Client: A tryptophan sits on a strand at this site, alongside a helical surface. The target is a bacterial protein, the cytotoxic translational repressor of a toxin-antitoxin stability system, and the binder is a nanobody.

Target sequence: MDVIWQPKAVKQLKKIGDRSIQQRLLGASHGLAEFDSCSNIKPMVGHKYTHRFRVGDWRLLLNVFEEISIVSIEEVKKRDEHTY

Starting nanobody: EVQLVESGGGLVQAGGSLRLSCAASGFTDDIYLVGWYRQAPGKQRVVVASILVDNLTYYPDSVKGRFTISRDNAKNTVYLQMNSLKPEDTAVYYCAKREEVGNIVLAHWGQGTQVTVSS

Folding the sequences together gives this model.
């Protein structure tokens, strides 16, 4: 799978301000190239995005396009920042 | 149209160095993620370096400390400096950048450049 960072997700990553967290998220995102083997991914039912990927206290919100072998990273969120 | 051209590959003795270049043309937006990947015969294509935004970089353990990704925004070019090369580094090396088509961003790949490290 090709892993692509959308501009919105890049802006959110830059706003984190902690370099070690940014590096951990970038490094972990390369694991999405092996999407079928990734255990920290869950589908999102009823959402505009297809999946979420957990990295510590953070999550990457994804659109997965299996037909063209693309994992698109749409947003970067801290797990505690949103109520349902 | 986005075009990627890799260059700088070749034959080198173990312990040697090479510098790969990835020249991009035809894009109009900032480059957020650029990566170098390699594929040995019969193996999967794997990342060996990536750079996101200005200087946020990633290297797998197999090349960390030996490979360095960098970019020259004025020349729209991304480099891979490869030092202390080993025979296991022998592969076709590819660069990848994003391409926007409407609201969809696609990864675009170059044709690759062969690196051969002799013992």
């Amino acid at each position: 799978m090709d892993v692509i960072w959308q501009p919105k997700a890049v802006k959110q990553l830059k706003k984190i301000g902690d370099r070690s967290i940014q590096q951990r998220l970038l490094g972990a995102s390369h694991g999405l190239a092996e999407f079928d083997s990734c255990s920290n991914i869950k589908p999102m039912v009823g959402h505009k995005y297809t999946h979420r990927f957990r990295v510590g206290d953070w999550r990457l919100l994804l659109n997965v396009f299996e037909e063209i072998s693309i994992v698109s990273i749409e947003e970067v969120k801290k797990r505690d920042e949103h109520t349902y | 149209e986005v075009q990627l051209v890799e260059s700088g590959g070749g034959l080198v003795q173990a312990g040697g160095s090479l510098r790969l270049s990835c020249a991009a043309s035809g894009f109009t937006d900032d480059i957020y993620l650029v990566g170098w990947y390699r594929q040995a015969p019969g193996k999967q294509r794997v990342v060996v370096a990536s750079i996101l935004v200005d200087n946020l970089t990633y290297y797998p353990d197999s090349v960390k400390g030996r490979f360095t990704i960098s970019r020259d925004n004025a020349k729209n070019t991304v480099y891979l400096q490869m030092n202390s090369l080993k025979p296991e580094d022998t592969a076709v090396y590819y660069c990848a950048k994003r391409e926007e088509v409407g609201n969809i961003v696609l990864a675009h790949w170059g044709q690759g450049t062969q690196v051969t490290v002799s013992s």

How do they meet?

Consultant: The binder's CDR2 loop lies against the helices and reaches that tryptophan, Trp5. CDR1 touches target Pro7 and Val10, while CDR3 meets the strand at Asp2 and Ile4. Numbering runs sequentially along each chain, without an antibody scheme. All structures and binding effects here are computed rather than measured, and may be mistaken.

Client: The first variant changes binder leucine 56 to asparagine and tyrosine 58 to valine, both in CDR2. The leucine touches target Arg19, Gln22, Gln23 and Leu26; the tyrosine covers Leu26, Gly27 and His30. What happens?

Consultant: A large predicted loss, with no reliable bound arrangement. Both replacements remove nonpolar surface, which probably undermines packing against the helix, although their effects cannot be separated.

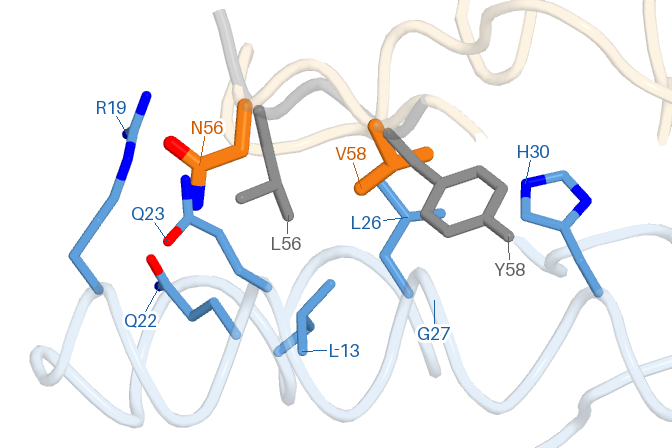
Leucine 56 to asparagine and tyrosine 58 to valine are overlaid on the earlier pose, with old side chains gray, new ones orange, and target residues, including Gln22, Leu26 and His30, blue. Each close-up shows one of several predicted models, with close polar atoms joined by dashes; the description keeps to bonds found in a majority of the models.

Client: Between those positions, what about threonine 57 to lysine? The threonine only grazes target Leu26.

Consultant: Predicted binding is essentially unchanged, so the start remains the current lead. Lys57 makes a backbone hydrogen bond to target Gln23, and binder Glu100 settles against target Pro7, without evident benefit.

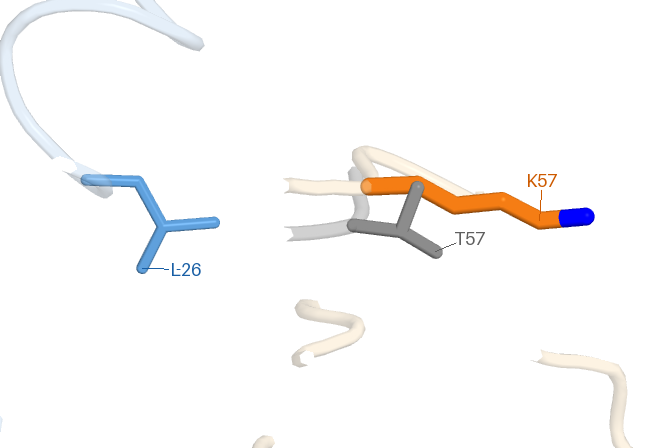
Threonine 57 to lysine is shown beside target Leu26.

Client: Next come serine 50 to leucine in CDR2 and arginine 98 to isoleucine in CDR3. The serine hydrogen-bonds to target His30; the arginine has no consistent partner.

Consultant: The modelled interaction gets much weaker, and the binder's placement becomes uncertain. Leucine cannot supply serine's hydrogen bond and may crowd the histidine, but the isoleucine could also contribute.

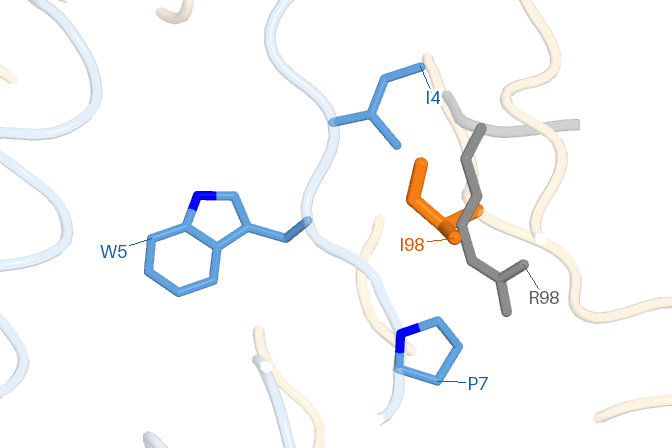
Arginine 98 to isoleucine appears with target Ile4, Trp5 and Pro7.

Client: And serine 50 to glycine, with glutamate 100 to asparagine? That CDR3 glutamate just brushes target Pro7.

Consultant: Predicted binding is sharply reduced, leaving no dependable structure. Glycine cannot crowd anything, so the missing hydroxyl is a plausible common cause, though neither variant isolates position 50.

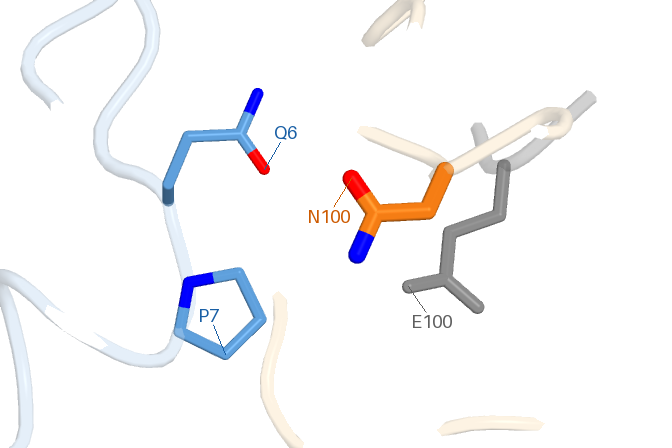
Glutamate 100 to asparagine is drawn near target Gln6 and Pro7.

Client: What about tyrosine 32 to aspartate and asparagine 55 to aspartate? The CDR1 tyrosine rests on target Pro7 and Val10, and the CDR2 asparagine has a backbone hydrogen bond to Arg19.

Consultant: Predicted binding stays about level. Asp32 only skims target Val10, and Asp55 scarcely reaches Arg19. New packing, by binder Leu52 on target Val10 and binder Arg98 on target Pro7, may compensate.

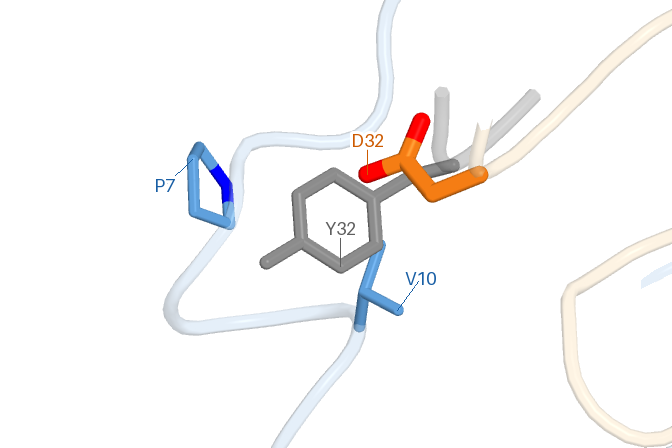
Tyrosine 32 to aspartate is shown with target Pro7 and Val10.

Client: Another variant pairs leucine 33 to valine, in CDR1, with threonine 57 to leucine. Both original residues lightly touch target Leu26, and the leucine also grazes Val3 and Trp5.

Consultant: This is predicted to weaken binding, and no clear pose emerges. Such faint original contacts do not explain the loss.

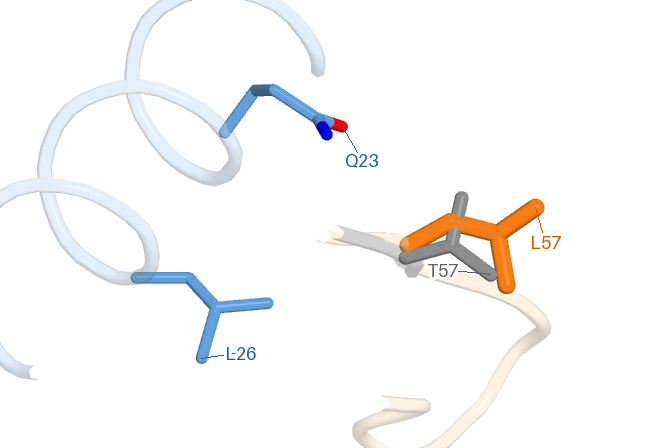
Threonine 57 to leucine appears beside target Gln23 and Leu26.

Client: Still from the starting design, what does arginine 98 to glutamine do alone? The arginine makes no lasting target contact.

Consultant: It brings a large predicted gain and becomes the current lead. Gln98 hydrogen-bonds to the backbone of target Val3 and Trp5 and lies against Ile4. A neutral amide can both donate and accept hydrogen bonds, which probably suits exposed strand backbone better than a long, charged arginine does.

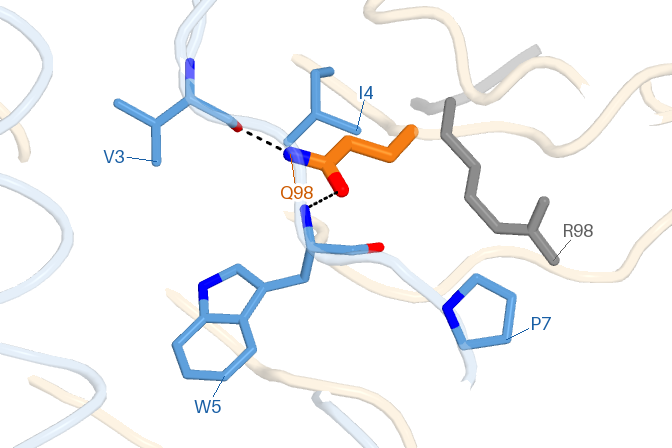
Arginine 98 to glutamine is drawn with target Val3, Ile4, Trp5 and Pro7.

Client: With Gln98 kept, consider serine 50 to threonine and glutamate 100 to isoleucine. The serine bonds to target His30, while the glutamate hardly reaches Pro7.

Consultant: There is no appreciable predicted change, and neither is carried forward. Thr50 keeps the hydrogen bond and adds packing on target Leu26 and His30, while Ile100 stays peripheral. Other contacts come and go. This tolerance fits the idea that the hydroxyl matters.

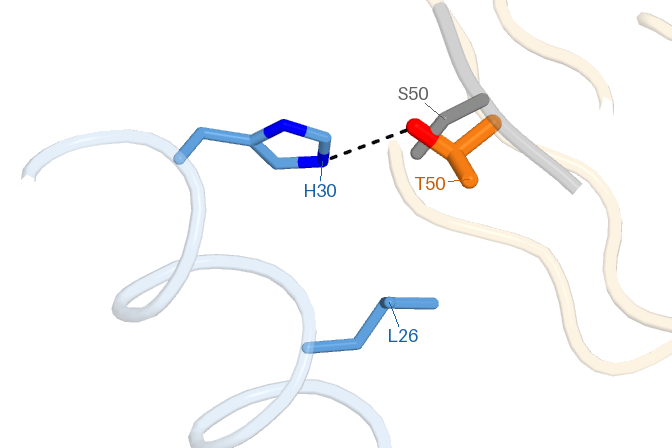
Serine 50 to threonine is shown near target Leu26 and His30.

Client: What about serine 50 to histidine plus tyrosine 58 to isoleucine? Both original residues engage target His30.

Consultant: The pair is predicted to weaken binding greatly, and the complex cannot be placed with confidence. Swapping a small hydroxyl side chain for a ring, while removing the tyrosine's flat face, probably spoils the fit around that target histidine.

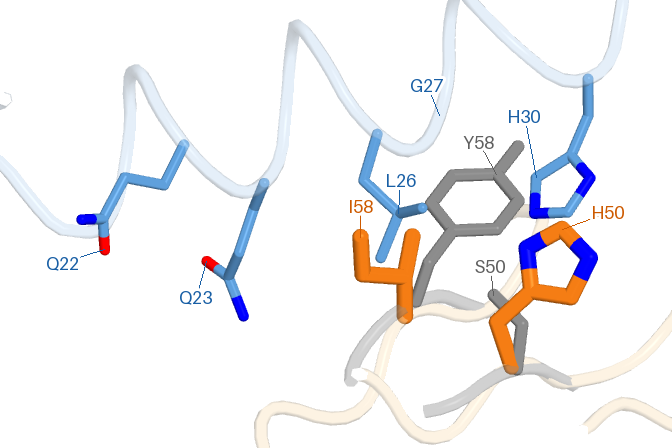
Tyrosine 58 to isoleucine and serine 50 to histidine are superimposed on the earlier pose, near target Leu26, Gly27 and His30.

Client: Next are aspartate 54 to alanine in CDR2 and alanine 107 to leucine in CDR3. The aspartate lies against target Lys14; the alanine grazes Asp2 and Ile4.

Consultant: Predicted binding is improved, and both join the current lead. Ala54 has no steady partner, while Leu107 packs against target Asp2. Binder Gln98 trades its bond to target Val3 for packing on Trp5. Leucine's longer reach may help cover the strand, but either mutation could be responsible.

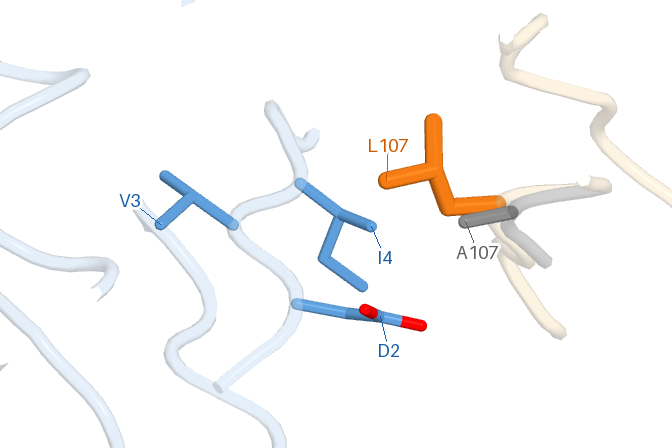
Alanine 107 to leucine appears with target Asp2, Val3 and Ile4.

Client: How do threonine 57 to asparagine and tyrosine 58 to methionine fare? The threonine skims target Gln23 and Leu26, and the tyrosine still spans Leu26, Gly27 and His30.

Consultant: The modelled interaction gets weaker. Both replacements keep the same partners, but binder Tyr32 leaves target Pro7 and Val10, and framework Trp109 loses a hydrogen bond to target Asp2. Flexible methionine may cover the helix less well than a flat ring, particularly over a glycine.

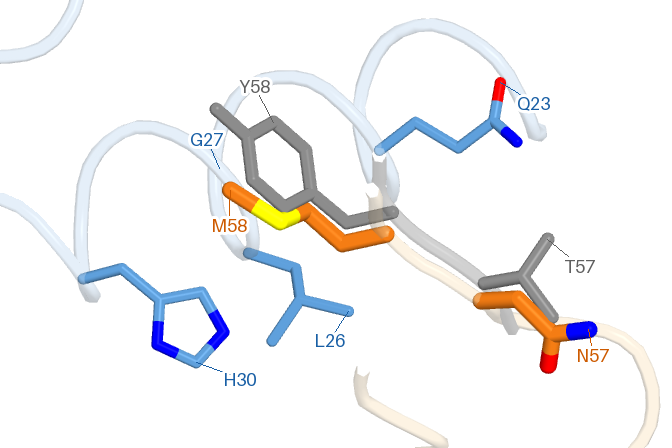
Tyrosine 58 to methionine and threonine 57 to asparagine are shown with target Gln23, Leu26, Gly27 and His30.

Client: And tyrosine 32 to tryptophan with asparagine 55 to glycine? The tyrosine contacts target Pro7 and Val10; the asparagine now bonds to Arg19 through both backbone and side chain.

Consultant: Predicted binding is about the same, so the current lead stands. Trp32 finds no stable contact, and Gly55 retains just the backbone bond. Together with the aspartate variant, this suggests that neither original side chain is essential.

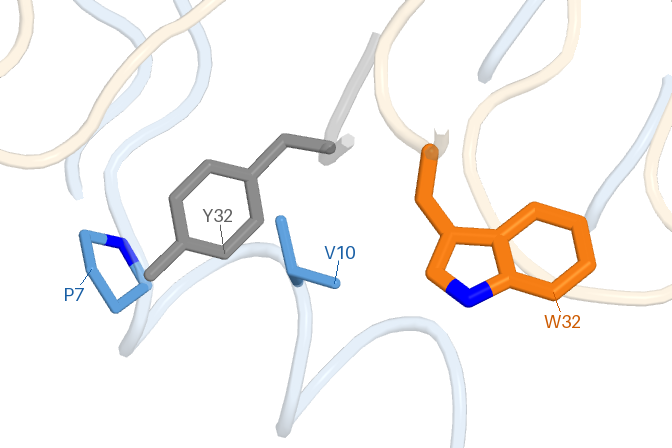
Tyrosine 32 to tryptophan is drawn beside target Pro7 and Val10.

Client: What about tyrosine 58 to leucine alone, replacing the ring over target Leu26, Gly27 and His30?

Consultant: The predicted loss is large. Leu58 still meets target Leu26 and Gly27 but misses His30. The methionine variant keeps that contact and suffers less, so reaching the histidine probably matters, though that variant also alters position 57.

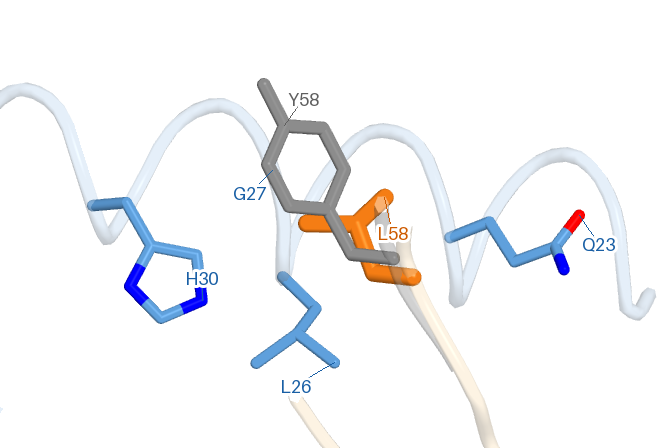
Tyrosine 58 to leucine appears with target Gln23, Leu26, Gly27 and His30.

Client: Now take leucine 56 to valine with threonine 57 to asparagine. The leucine sits against target Gln22, Gln23 and Leu26, and the threonine brushes the latter two.

Consultant: The modelled interaction gets stronger, making this the current lead. Val56 keeps the same partners, Asn57 forms a backbone hydrogen bond to target Gln23, and binder Val53 regains packing on target Lys14. The shorter valine may let the loop sit closer, since Asn57 lacks that bond in the methionine variant. Still, the credit belongs to the pair.

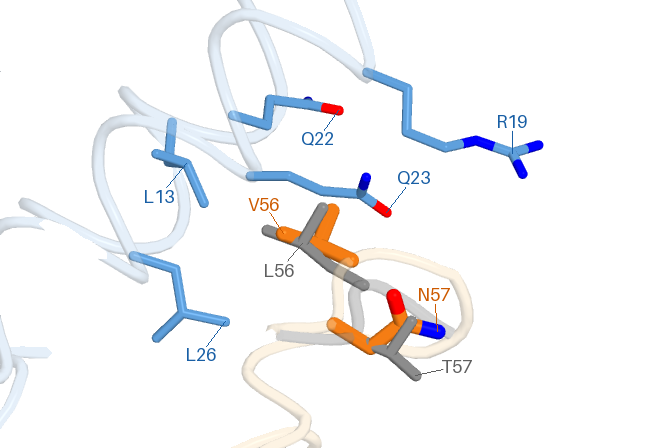
Leucine 56 to valine and threonine 57 to asparagine are shown near target Gln22, Gln23 and Leu26.

Client: What follows from leucine 33 to arginine and leucine 52 to isoleucine? The first lightly touches target Val3, Trp5, Leu26 and His30; the second nestles against Trp5, Leu13 and Leu26.

Consultant: Predicted binding is greatly reduced, with no trustworthy pose. Arginine may bring a charge into largely nonpolar surroundings, and isoleucine's different branching may fit the hydrophobic patch poorly. Either could dominate.

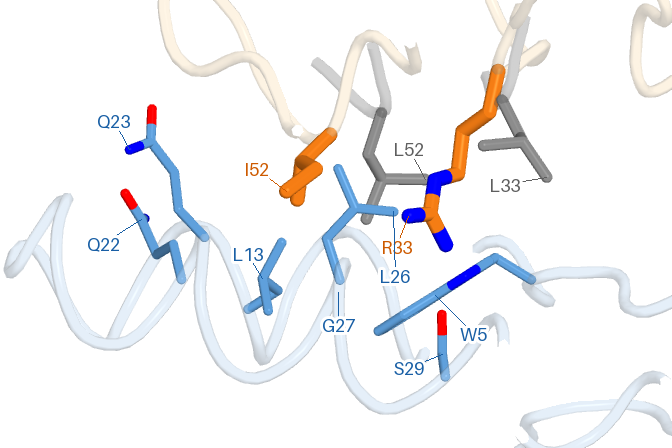
Leucine 52 to isoleucine and leucine 33 to arginine are laid over the earlier pose, beside target Trp5, Leu13 and Leu26.

Client: And valine 56 to glutamine by itself? The valine contacts target Gln22, Gln23 and Leu26.

Consultant: That gives a large predicted loss. Gln56 touches and hydrogen-bonds to target Gln22, but no longer packs against Gln23 or Leu26. A polar bond that competes with water probably cannot repay the lost nonpolar packing.

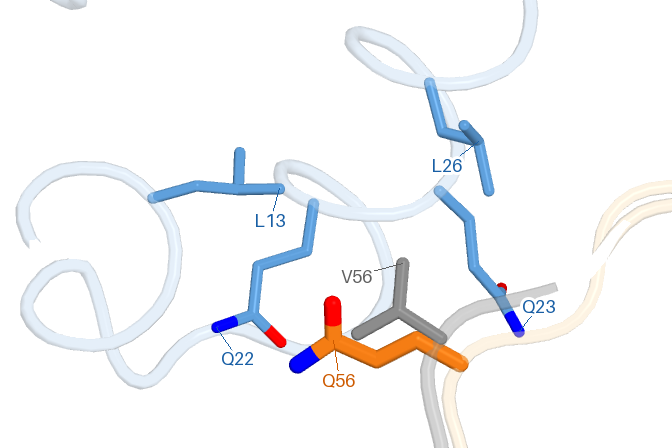
Valine 56 to glutamine is drawn with target Leu13, Gln22, Gln23 and Leu26.

Client: Suppose two starting residues return: valine 56 to leucine and leucine 107 to alanine. The valine occupies that same helical patch, and the leucine rests on target Asp2.

Consultant: Together they are predicted to weaken binding. Both positions keep their partners, but binder Leu52, Val53 and Gln98 lose packing on target Leu13, Lys14 and Trp5, respectively. Although some contacts appear elsewhere, the size changes may leave the loops less well seated.

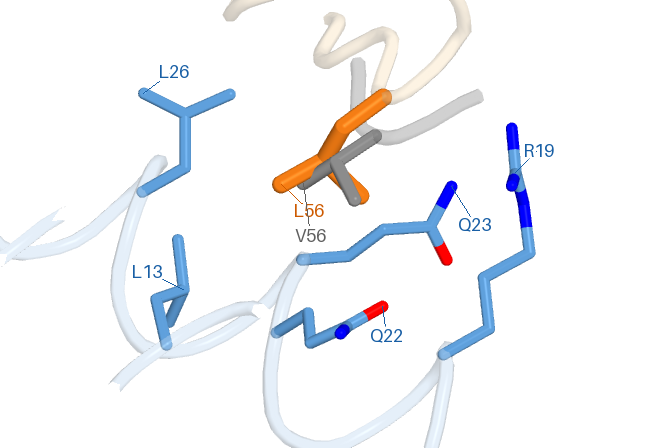
Valine 56 to leucine appears near target Leu13, Gln22, Gln23 and Leu26.

Client: What about valine 56 to histidine with leucine 106 to valine? Position 56 again starts against target Gln22, Gln23 and Leu26, while the CDR3 leucine grazes Ile4 and Ile70.

Consultant: The modelled interaction gets far weaker. His56 lies against target Arg19 and Gln22, hydrogen-bonding to the latter, and Val106 has no consistent contact. As with glutamine, giving up target Gln23 and Leu26 is a likely cost, though the second mutation may add to it.

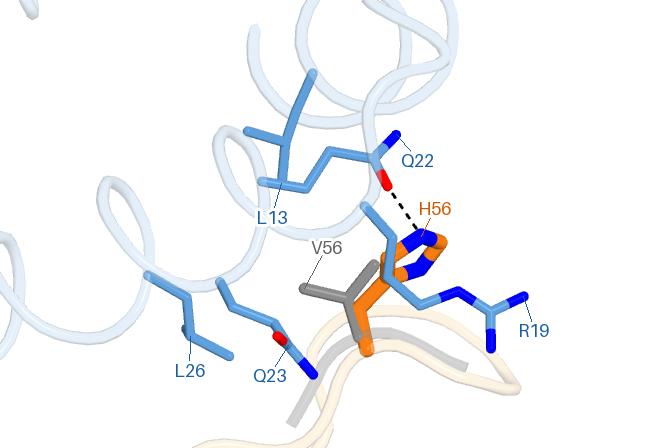
Valine 56 to histidine is shown with target Arg19, Gln22, Gln23 and Leu26.

Client: Which design ranks highest overall?

Consultant: The one combining aspartate 54 to alanine, leucine 56 to valine, threonine 57 to asparagine, arginine 98 to glutamine and alanine 107 to leucine. Its predicted binding is greatly improved over the start, and its interface is modelled with confidence.

Final sequence: EVQLVESGGGLVQAGGSLRLSCAASGFTDDIYLVGWYRQAPGKQRVVVASILVANVNYYPDSVKGRFTISRDNAKNTVYLQMNSLKPEDTAVYYCAKQEEVGNIVLLHWGQGTQVTVSS

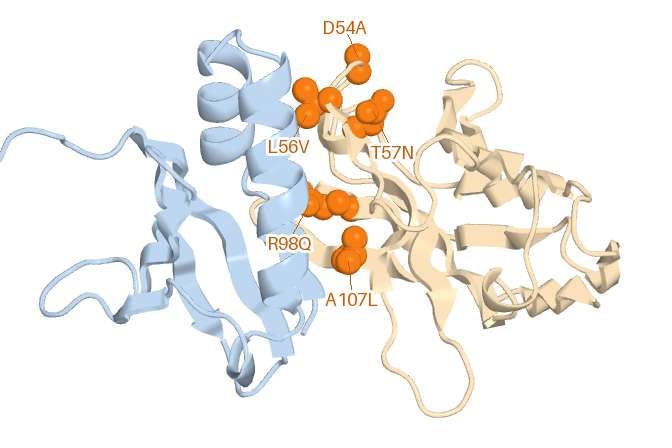
The whole final complex has the target in pale blue and the binder in pale orange, with side chains that differ from the start as orange spheres.

Client: So what does this target want from a binder?

Consultant: Along the strand, the predictions favor glutamine at binder position 98, bonding to the backbone of target Trp5 and packing on Ile4 and Trp5. It is the only gain traced to a single mutation. Binder Leu107, against target Asp2, is favored jointly with binder Ala54.

On the helical side, they favor a compact nonpolar residue at binder position 56, best as valine paired with Asn57. Binder Tyr58 spans target Leu26, Gly27 and His30, and serine or threonine at position 50 hydrogen-bonds to that histidine. The binder's leucines at 33 and 52, near target Trp5, also seem worth keeping, though the evidence for 33, 50 and 52 comes from paired mutations. Positions 32 and 55 look more forgiving.

The predictions argue against polar residues at 56, losing the ring at 58, removing the hydroxyl at 50 and, less certainly, placing a charge at 33.